Editing a nanobody against an archaeal protein repair enzyme

Our target is an archaeal protein-L-isoaspartate O-methyltransferase, an enzyme that helps repair damaged proteins. The site spans several helices and neighbouring loops, mixing charged side chains, nonpolar patches and exposed backbone.

The target sequence: MGSDIPHEVAHSALEKARGAMLSKQIEARGITNERVISAMSEIPRHLFVNPDDPAQAYADKALDIGFNQTISQPYIVALMSSLLADLPVGSRILEIGAGSGYQTAVLVHMGFEVHSMELIPQLRQKALEILSEQGLSPASMVNGDGRRGMPEKAPFDAIISAARSRRLPRSWVNQLSEAGIIVAPLGGRFRQRLIECRKEGSKLLRIDHCEVRFVPLLRG

The starting nanobody: EVQLLESGGGEVQPGGSLRLSCAASGFTFSSKSMSWYRQAPGKQREWVSVITAYGGTNYAESVKGRFTISRDNAKNTLYLQMSSLRAEDTAVYYCAKRRIDSPKLKHYWGQGTLVTVKP

A model of the two together, with the target as the first chain:
Amino acid sequence: MGSDIPHEVAHSALEKARGAMLSKQIEARGITNERVISAMSEIPRHLFVNPDDPAQAYADKALDIGFNQTISQPYIVALMSSLLADLPVGSRILEIGAGSGYQTAVLVHMGFEVHSMELIPQLRQKALEILSEQGLSPASMVNGDGRRGMPEKAPFDAIISAARSRRLPRSWVNQLSEAGIIVAPLGGRFRQRLIECRKEGSKLLRIDHCEVRFVPLLRG
Amino acid sequence: EVQLLESGGGEVQPGGSLRLSCAASGFTFSSKSMSWYRQAPGKQREWVSVITAYGGTNYAESVKGRFTISRDNAKNTLYLQMSSLRAEDTAVYYCAKRRIDSPKLKHYWGQGTLVTVKP
């Protein structure tokens, strides 16, 4: 519905920007997983954020989406998705902080059963509209406090968070399946690390990946 | 040029079955997600189902358990097997491919095939 930009003009600028995102931001930084690359190449990031110049959606940075929230830098989306990429199609994922819906779209494209949480109703509504139009709707997206997880849908094969918390919520660990994975930014305002936790039997193994800067996990 | 041609629509009694097909050309079919959408009279077009290049499938809640999406990459053909059809499934069904080269245009669409489930 709405007015469309002529095909020729939009095609070259957006294709160039997405190509540069894939080669310079993602592949050049070591992300080579085929499911992740396919998702990042096929999902129109420019529909999930609305800069004045649509090609700027593909810039190597996080972008504002309102409500003091951001769409994550393309590299960070790719990295976090790649940490889940060994999980088979149909694996059950809890996503904390849907935000724009872009990470949601990537996970759905990879073949996961995604259950997502978004505390801000306006972001949830907008994300669901875009995801539905793109045929990338998650299995659910609920308005709720991400620290509680989604126990009624547990267990999850992975939990992925787009919001920083000081420590790993016990509820998330309790809602993981055997061998489940958590990918989340942990730490304080000044210093946050992207952490991967994996269940192996009765043990919880922790891997520290890199410094990051995410918005805080808001209380419901 | 992306071309999508749906077929297999028709009239059916409640509880009946139909299989829709979509012949695709103009792109590397096997590497792309493919979707079905539908539009009932007087309503907005709504998503029905998606199948990814890696075999993942998903369905709108209203059709889950009754419809099955599949693909034949050797024939560049997308399918929708519809079972337990209801009056509310009456719609024009569209094959769709995601469009990633436009800031506003979101899909390439076929012409559609009409499914009528008699009341």
């Amino acid at each position: 519905m709405g007015s469309d930009i002529p095909h020729e003009v939009a095609h070259s600028a957006l294709e160039k920007a997405r190509g540069a995102m894939l080669s310079k931001q993602i592949e050049a930084r070591g992300i080579t997983n085929e499911r992740v690359i396919s998702a990042m190449s096929e999902i129109p990031r420019h529909l999930f954020v609305n800069p004045d110049d649509p090609a700027q959606a593909y810039a190597d940075k996080a972008l504002d989406i309102g409500f003091n929230q951001t769409i994550s830098q393309p590299y960070i989306v790719a990295l976090m998705s790649s940490l889940l990429a060994d999980l088979p199609v149909g694996s059950r994922i809890l996503e904390i902080g849907a935000g724009s819906g872009y990470q949601t779209a990537v996970l759905v494209h990879m073949g996961f059963e995604v259950h997502s949480m978004e505390l801000i109703p306006q972001l949830r509504q907008k994300a669901l509209e875009i995801l539905s139009e793109q045929g990338l709707s998650p299995a659910s997206m609920v308005n709720g406090d991400g620290r509680r997880g989604m126990p009624e849908k547990a267990p999850f094969d992975a939990i992925i968070s787009a919001a920083r918390s000081r420590r790993l919520p016990r509820s998330w660990v309790n809602q993981l399946s055997e061998a489940g994975i958590i990918v989340a930014p942990l730490g304080g305002r000044f210093r946050q690390r992207l952490i991967e936790c994996r269940k192996e039997g009765s043990k919880l193994l922790r891997i520290d990946h890199c410094e990051v800067r995410f918005v805080p996990l808001l209380r419901g | 040029e992306v071309q999508l041609l749906e077929s297999g629509g028709g009239e059916v009694q409640p509880g009946g079955s139909l299989r829709l097909s979509c012949a695709a050309s103009g792109f590397t079919f096997s590497s792309k997600s493919m979707s079905w959408y539908r539009q009932a009279p007087g309503k907005q077009r709504e998503w029905v189902s998606v199948i990814t290049a890696y075999g993942g499938t998903n369905y709108a809640e209203s059709v889950k358990g009754r419809f099955t999406i599949s693909r034949d990459n050797a024939k560049n053909t997308l399918y929708l097997q519809m079972s337990s059809l209801r009056a509310e499934d009456t719609a024009v069904y569209y094959c769709a491919k995601r469009r990633i080269d436009s800031p506003k245009l979101k899909h390439y669409w076929g012409q559609g095939t009409l499914v009528t489930v008699k009341p």

Numbering is sequential along each chain, following no antibody scheme. All structures and binding changes here are computed predictions, not measurements. Each round edits the best binder so far, which I call the parent.

We first evaluate Thr52Gln/Arg98Met, which hurts predicted binding. In the parent, Thr52 in CDR2 rests against target His109, while Arg98 in CDR3 forms a salt bridge with target Glu42 and hydrogen bonds with Gln134. The variant cannot be placed reliably, so the cause stays open.

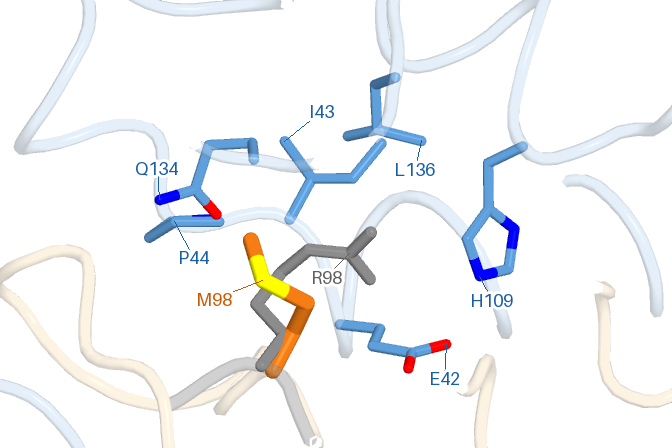
Arg98Met overlaid on the parent's pose, with the old side chain gray, the new orange, and target residues including Glu42 and Gln134 blue. Here and below, any dashes link polar atoms that lie close in one sampled model; the discussion ignores those that don't recur across predictions.

Thr52Asn/Asp101Leu may make a more potent binder, by prediction, and becomes the parent. Asn52 hydrogen bonds to the backbone of target His109. In CDR3, Leu101 gives up aspartate's backbone bond to target His11 and lies against His11 and Glu15, plausibly relieving repulsion between two acids. The pose also shifts, bringing binder Leu105 against target Leu47 and Glu133, so credit is hard to divide.

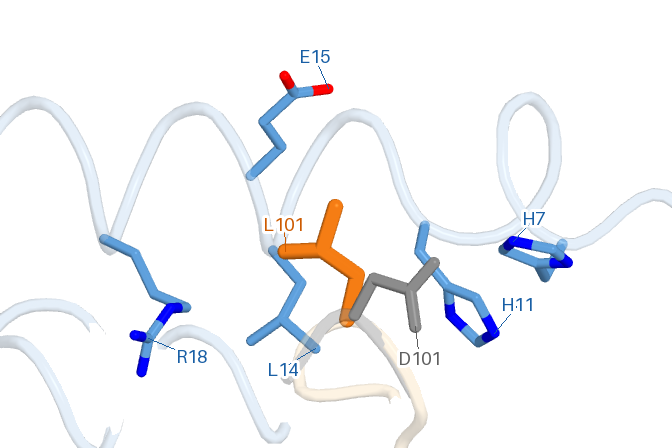
Asp101Leu beside target His11 and Glu15.

For Arg99Asn/Ile100Gly, predicted binding deteriorates sharply, with no dependable pose. The parent's Arg99 hydrogen bonds to target His7, and Ile100 leans on target Arg18 and Glu42. Glycine would remove that packing and may loosen CDR3.

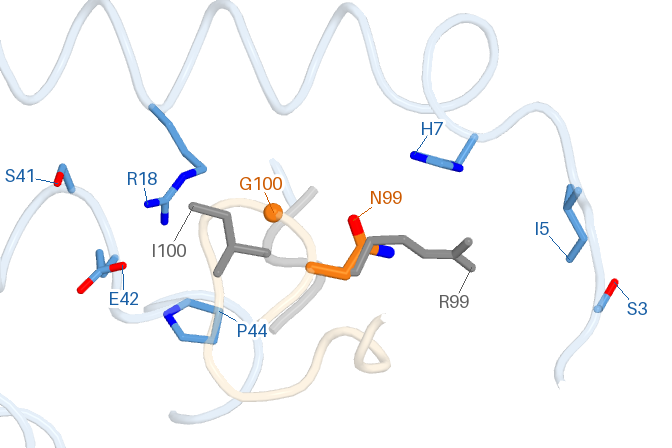
Arg99Asn/Ile100Gly overlaid on the parent's pose near target His7, Arg18 and Glu42.

Relative to the parent, Asn52Thr/Tyr54Phe makes a far poorer predicted binder, of uncertain orientation. Threonine probably surrenders the bond to target His109. Tyr54, also in CDR2, lies across target Glu34, Arg35 and Ser38, a polar surface that may prefer a ring with a hydroxyl.

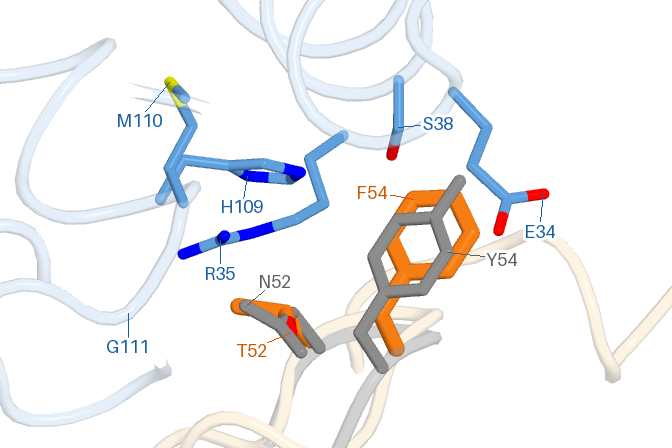
Asn52Thr/Tyr54Phe overlaid on the parent's pose near target Arg35, Ser38 and His109.

I'd call Arg98Leu/Lys104Ile a heavy loser for predicted binding. In this parent, Arg98 bonds to the backbone of target Glu42 and Gln134, and Lys104 just grazes target Leu47. Leucine's side chain cannot make those bonds, but without a trustworthy pose I cannot say that is the reason.

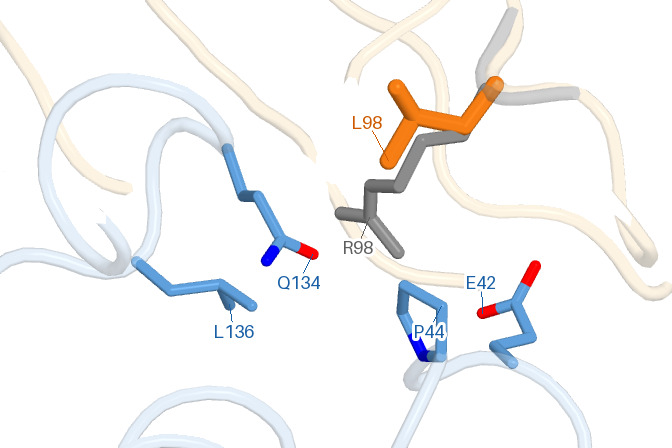
Arg98Leu overlaid on the parent's pose near target Glu42, Pro44 and Gln134.

Incorporating Tyr54Phe/Ser102Gly is expected to reduce affinity greatly, and the docking is unresolved. The ring beside target Arg35 again loses its hydroxyl. Binder Ser102 bonds to target His46 through its backbone, which glycine retains, so any harm there may come from added flexibility.

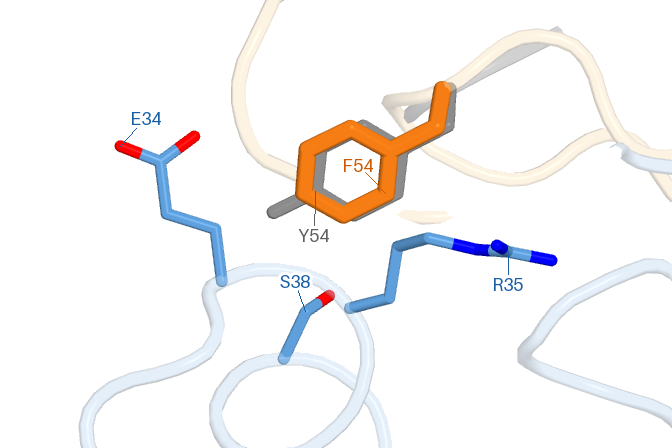
Tyr54Phe beside target Glu34, Arg35 and Ser38.

Next we evaluate Arg98Glu/Arg99Lys, which badly hurts predicted binding and yields no credible pose. Lysine keeps the positive charge near target His7, but glutamate replaces a hydrogen bond donor with an acid near target Glu42, where repulsion seems likely.

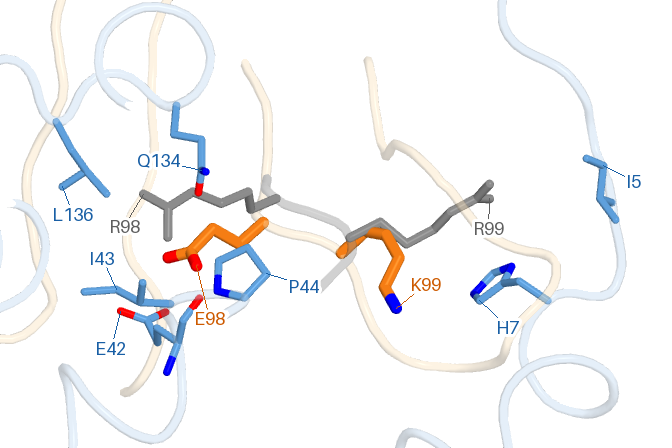
Arg98Glu/Arg99Lys overlaid on the parent's pose near target His7, Glu42 and Gln134.

Lys32Phe/Pro103Arg may leave the binder far less potent, the prediction suggests. Lys32 in CDR1 only brushes target Glu42, and Pro103 in CDR3 skims target Leu14, His46, Leu47 and Pro54. Such light contacts explain little, and the variant's placement is uncertain. Perhaps proline holds the loop in shape.

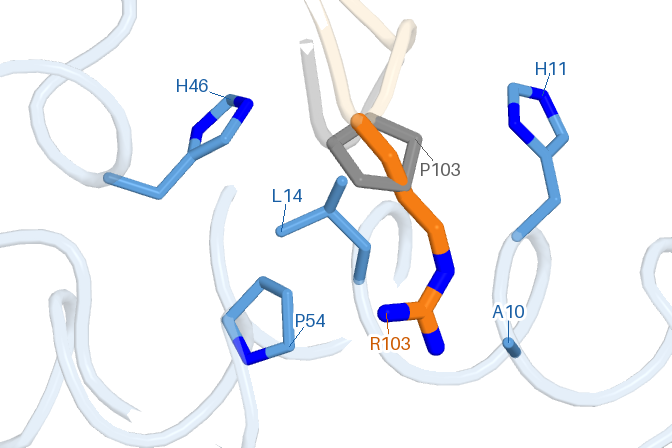
Pro103Arg beside target Leu14, His46 and Pro54.

For Arg98Met alone, predicted binding improves, and we keep the edit. Methionine trades arginine's bonds to the target backbone for packing against Pro44 and Gln134, which seems to suit a flexible nonpolar chain. Binder Ser33 gains a bond to target His109, while Val50 and Ile100 settle against target Gly135 and Pro44, respectively. The first round's loss may therefore reflect Gln52 or the different parent.

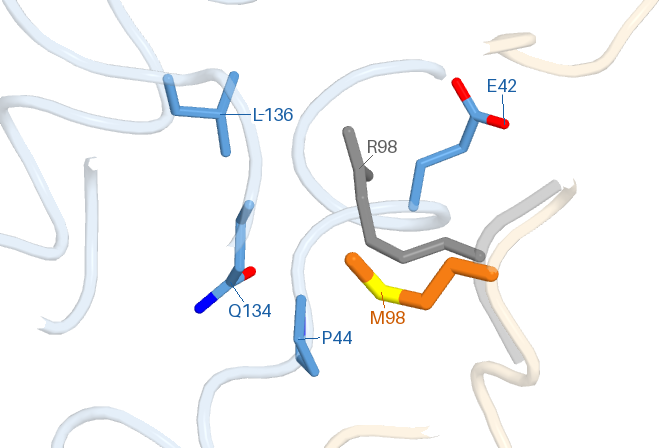
Arg98Met beside target Glu42, Pro44 and Gln134.

Against this parent, Leu101Asp/Leu105Pro makes a much poorer predicted binder. Asp101 gains a salt bridge to target Arg18, but puts negative charge back beside Glu15. Pro105 keeps leucine's contact with target Leu47 and loses Glu133 and Gln134, while binder Met98 and Ile100 leave target Pro44. The salt bridge apparently cannot repay these costs.

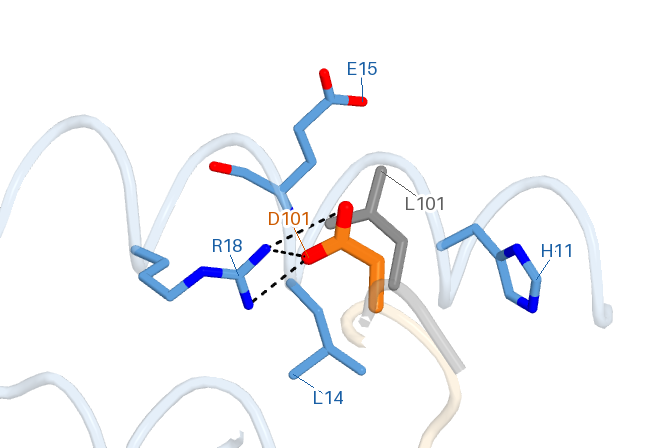
Leu101Asp beside target His11, Glu15 and Arg18.

I'd call Ile100Val/His107Tyr a big loser in the prediction, with no settled pose. Valine trims a side chain touching target Arg18, Glu42 and Pro44, while His107 in CDR3 has no stable contact to lose. The contacts don't explain so large a drop.

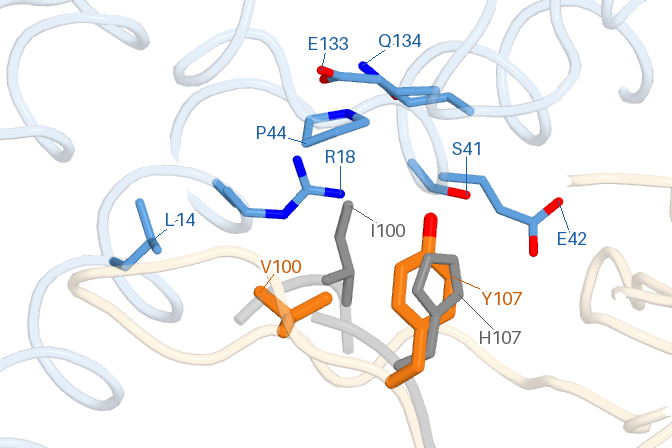
Ile100Val/His107Tyr overlaid on the parent's pose near target Arg18, Glu42 and Glu133.

Incorporating Pro103Gln is predicted to cut affinity steeply, leaving the pose in doubt. This time the proline, which rests on target Pro54, changes alone. I infer that its packing, its restraint on the CDR3 backbone, or both, matter.

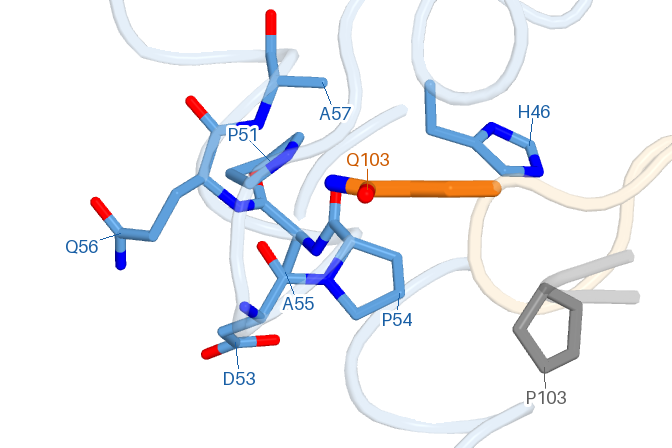
Pro103Gln overlaid on the parent's pose near target His46 and Pro54.

We evaluate Leu101Phe, which hurts modelled binding. Leucine contacts target His11 and Glu15, whereas the ring contacts Glu15 and Arg18. Binder Ile100 meanwhile loses target Arg18 and Pro44, suggesting that the larger side chain crowds out its neighbour.

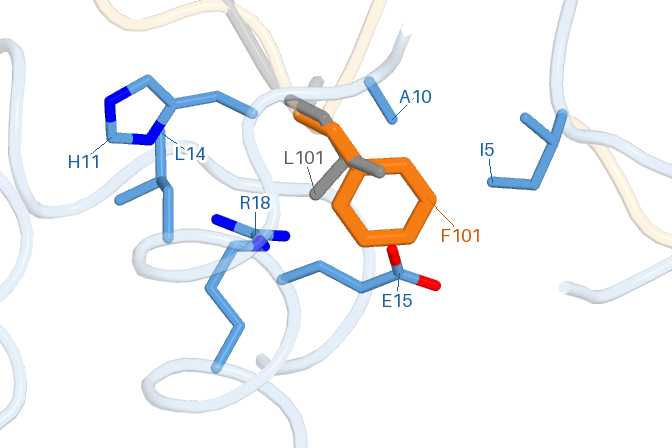
Leu101Phe beside target His11, Glu15 and Arg18.

Gly56Ala/Ile100Val may render the binder more potent, as modelled, and both edits carry forward. Ala56 in CDR2 lightly touches target Val89, His109 and Gly111, where glycine makes no lasting contact. Val100 keeps target Arg18 and Glu42 but releases Pro44. Binder Tyr54 gains a bond to the backbone of target His109, though some packing elsewhere goes. The added methyl may help, but neither edit is isolated.

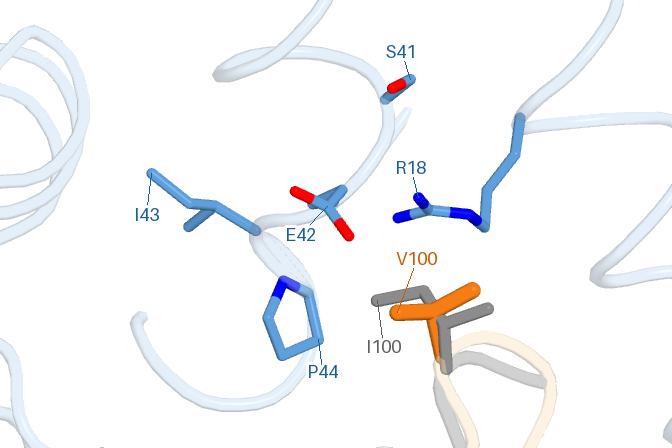
Ile100Val beside target Arg18, Glu42 and Pro44.

For Val100Ile/Leu105Arg, predicted binding deteriorates severely, and no reliable complex emerges. Isoleucine sits against target Arg18 and Glu42 in earlier parents, so I suspect the arginine, whose long, charged chain may fit poorly where leucine meets target Leu47 and Glu133.

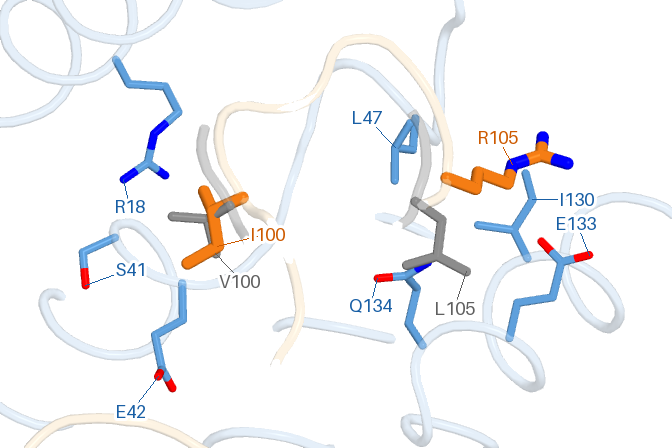
Val100Ile/Leu105Arg beside target Arg18, Glu42, Leu47 and Glu133.

Relative to the parent, Ser33Glu makes a far poorer predicted binder, with no convincing placement. Ser33 in CDR1 bonds to target Glu42 through both backbone and side chain, and also to His109. A larger, acidic residue probably disrupts that network and repels Glu42.

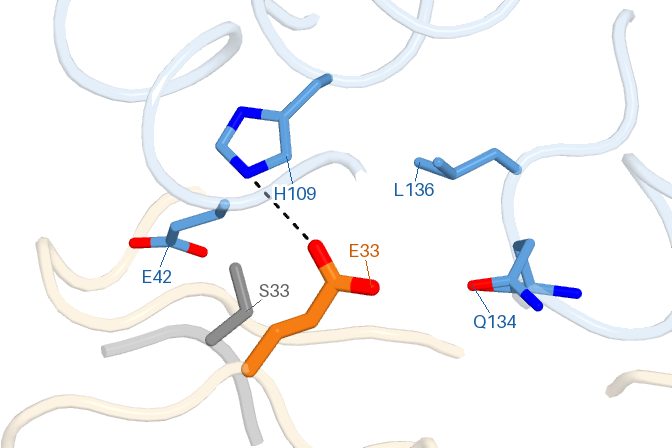
Ser33Glu beside target Glu42 and His109.

I'd call Thr57Ala/His107Tyr a winner for predicted binding, and it becomes the parent. Position 57 in CDR2 has no persistent target contact before or after. Tyr107 reaches the backbone of target Glu133 with a hydrogen bond the parent's histidine lacks, although binder Tyr54 loses its bond to target His109. The new bond may explain the gain. Notice that Val100 and Tyr107, so costly together earlier, now coexist, apparently helped by the alanines at 56 or 57.

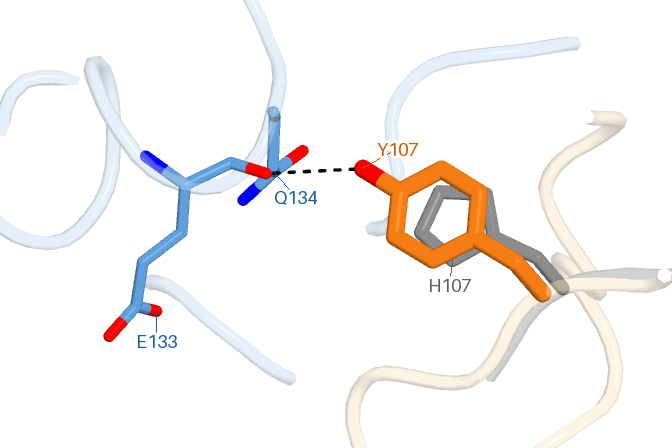
His107Tyr beside target Glu133 and Gln134.

Incorporating Leu105Asp/Tyr107Gly is expected to reduce affinity drastically, and the pose becomes unclear. Leu105 covers target Leu47, Glu133 and Gln134, where aspartate would face both a nonpolar side chain and a like charge. Glycine removes the side chain that reaches target Glu133.

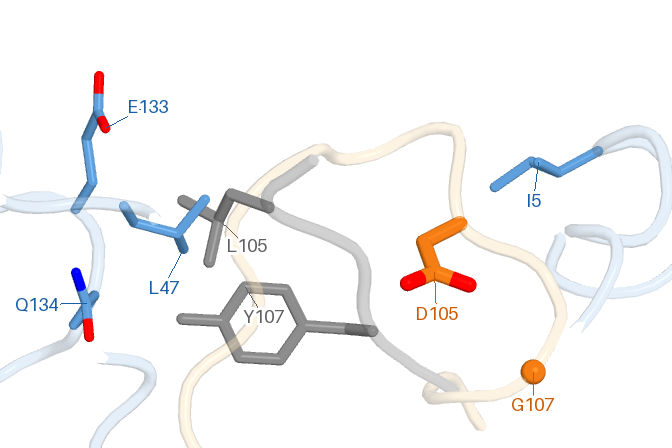
Leu105Asp/Tyr107Gly overlaid on the parent's pose near target Leu47, Glu133 and Gln134.

The best design overall carries Thr52Asn/Gly56Ala/Thr57Ala/Arg98Met/Ile100Val/Asp101Leu/His107Tyr. It is predicted to bind far better than the start, with a confidently modelled interface.

Its sequence: EVQLLESGGGEVQPGGSLRLSCAASGFTFSSKSMSWYRQAPGKQREWVSVINAYGAANYAESVKGRFTISRDNAKNTLYLQMSSLRAEDTAVYYCAKMRVLSPKLKYYWGQGTLVTVKP

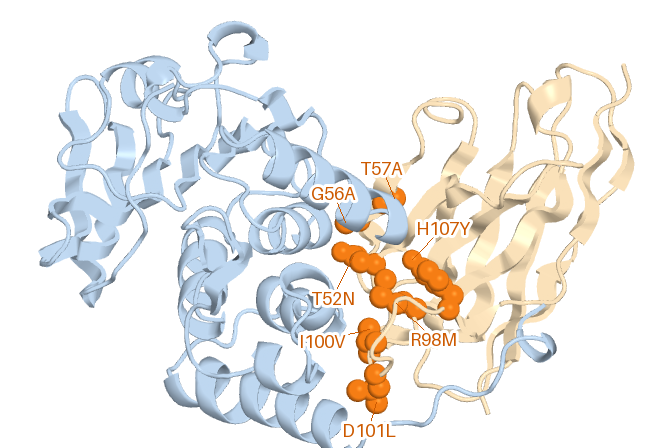
The whole final complex, with the target pale blue, the binder pale orange, and side chains that differ from the start as orange spheres.

So what does this target want? The predictions favor hydrogen bonds to its exposed backbone, from binder Asn52 to His109, Asn58 to Ser137, and both Tyr37 and Tyr107 to Glu133. They favor a small polar Ser33 facing target Glu42, and the best design retains Trp47 against target Gly135, Tyr54 against target Arg35, and the backbone bond from Ser102 to target His46.

In CDR3 they favor moderately sized nonpolar side chains, even against charged partners: Met98 on target Pro44 and Gln134, Val100 on Arg18 and Glu42, Leu101 on Glu15, and Leu105 on Leu47, Glu133 and Gln134, with Pro103 probably shaping the loop.

They disfavor glutamate at binder position 33, phenylalanine at 101 and replacing Pro103. Less certainly, since the evidence comes from paired edits, they also disfavor acids at 98, 101 and 105, each near a target glutamate, new glycines in CDR3, and removing the hydroxyl of Tyr54.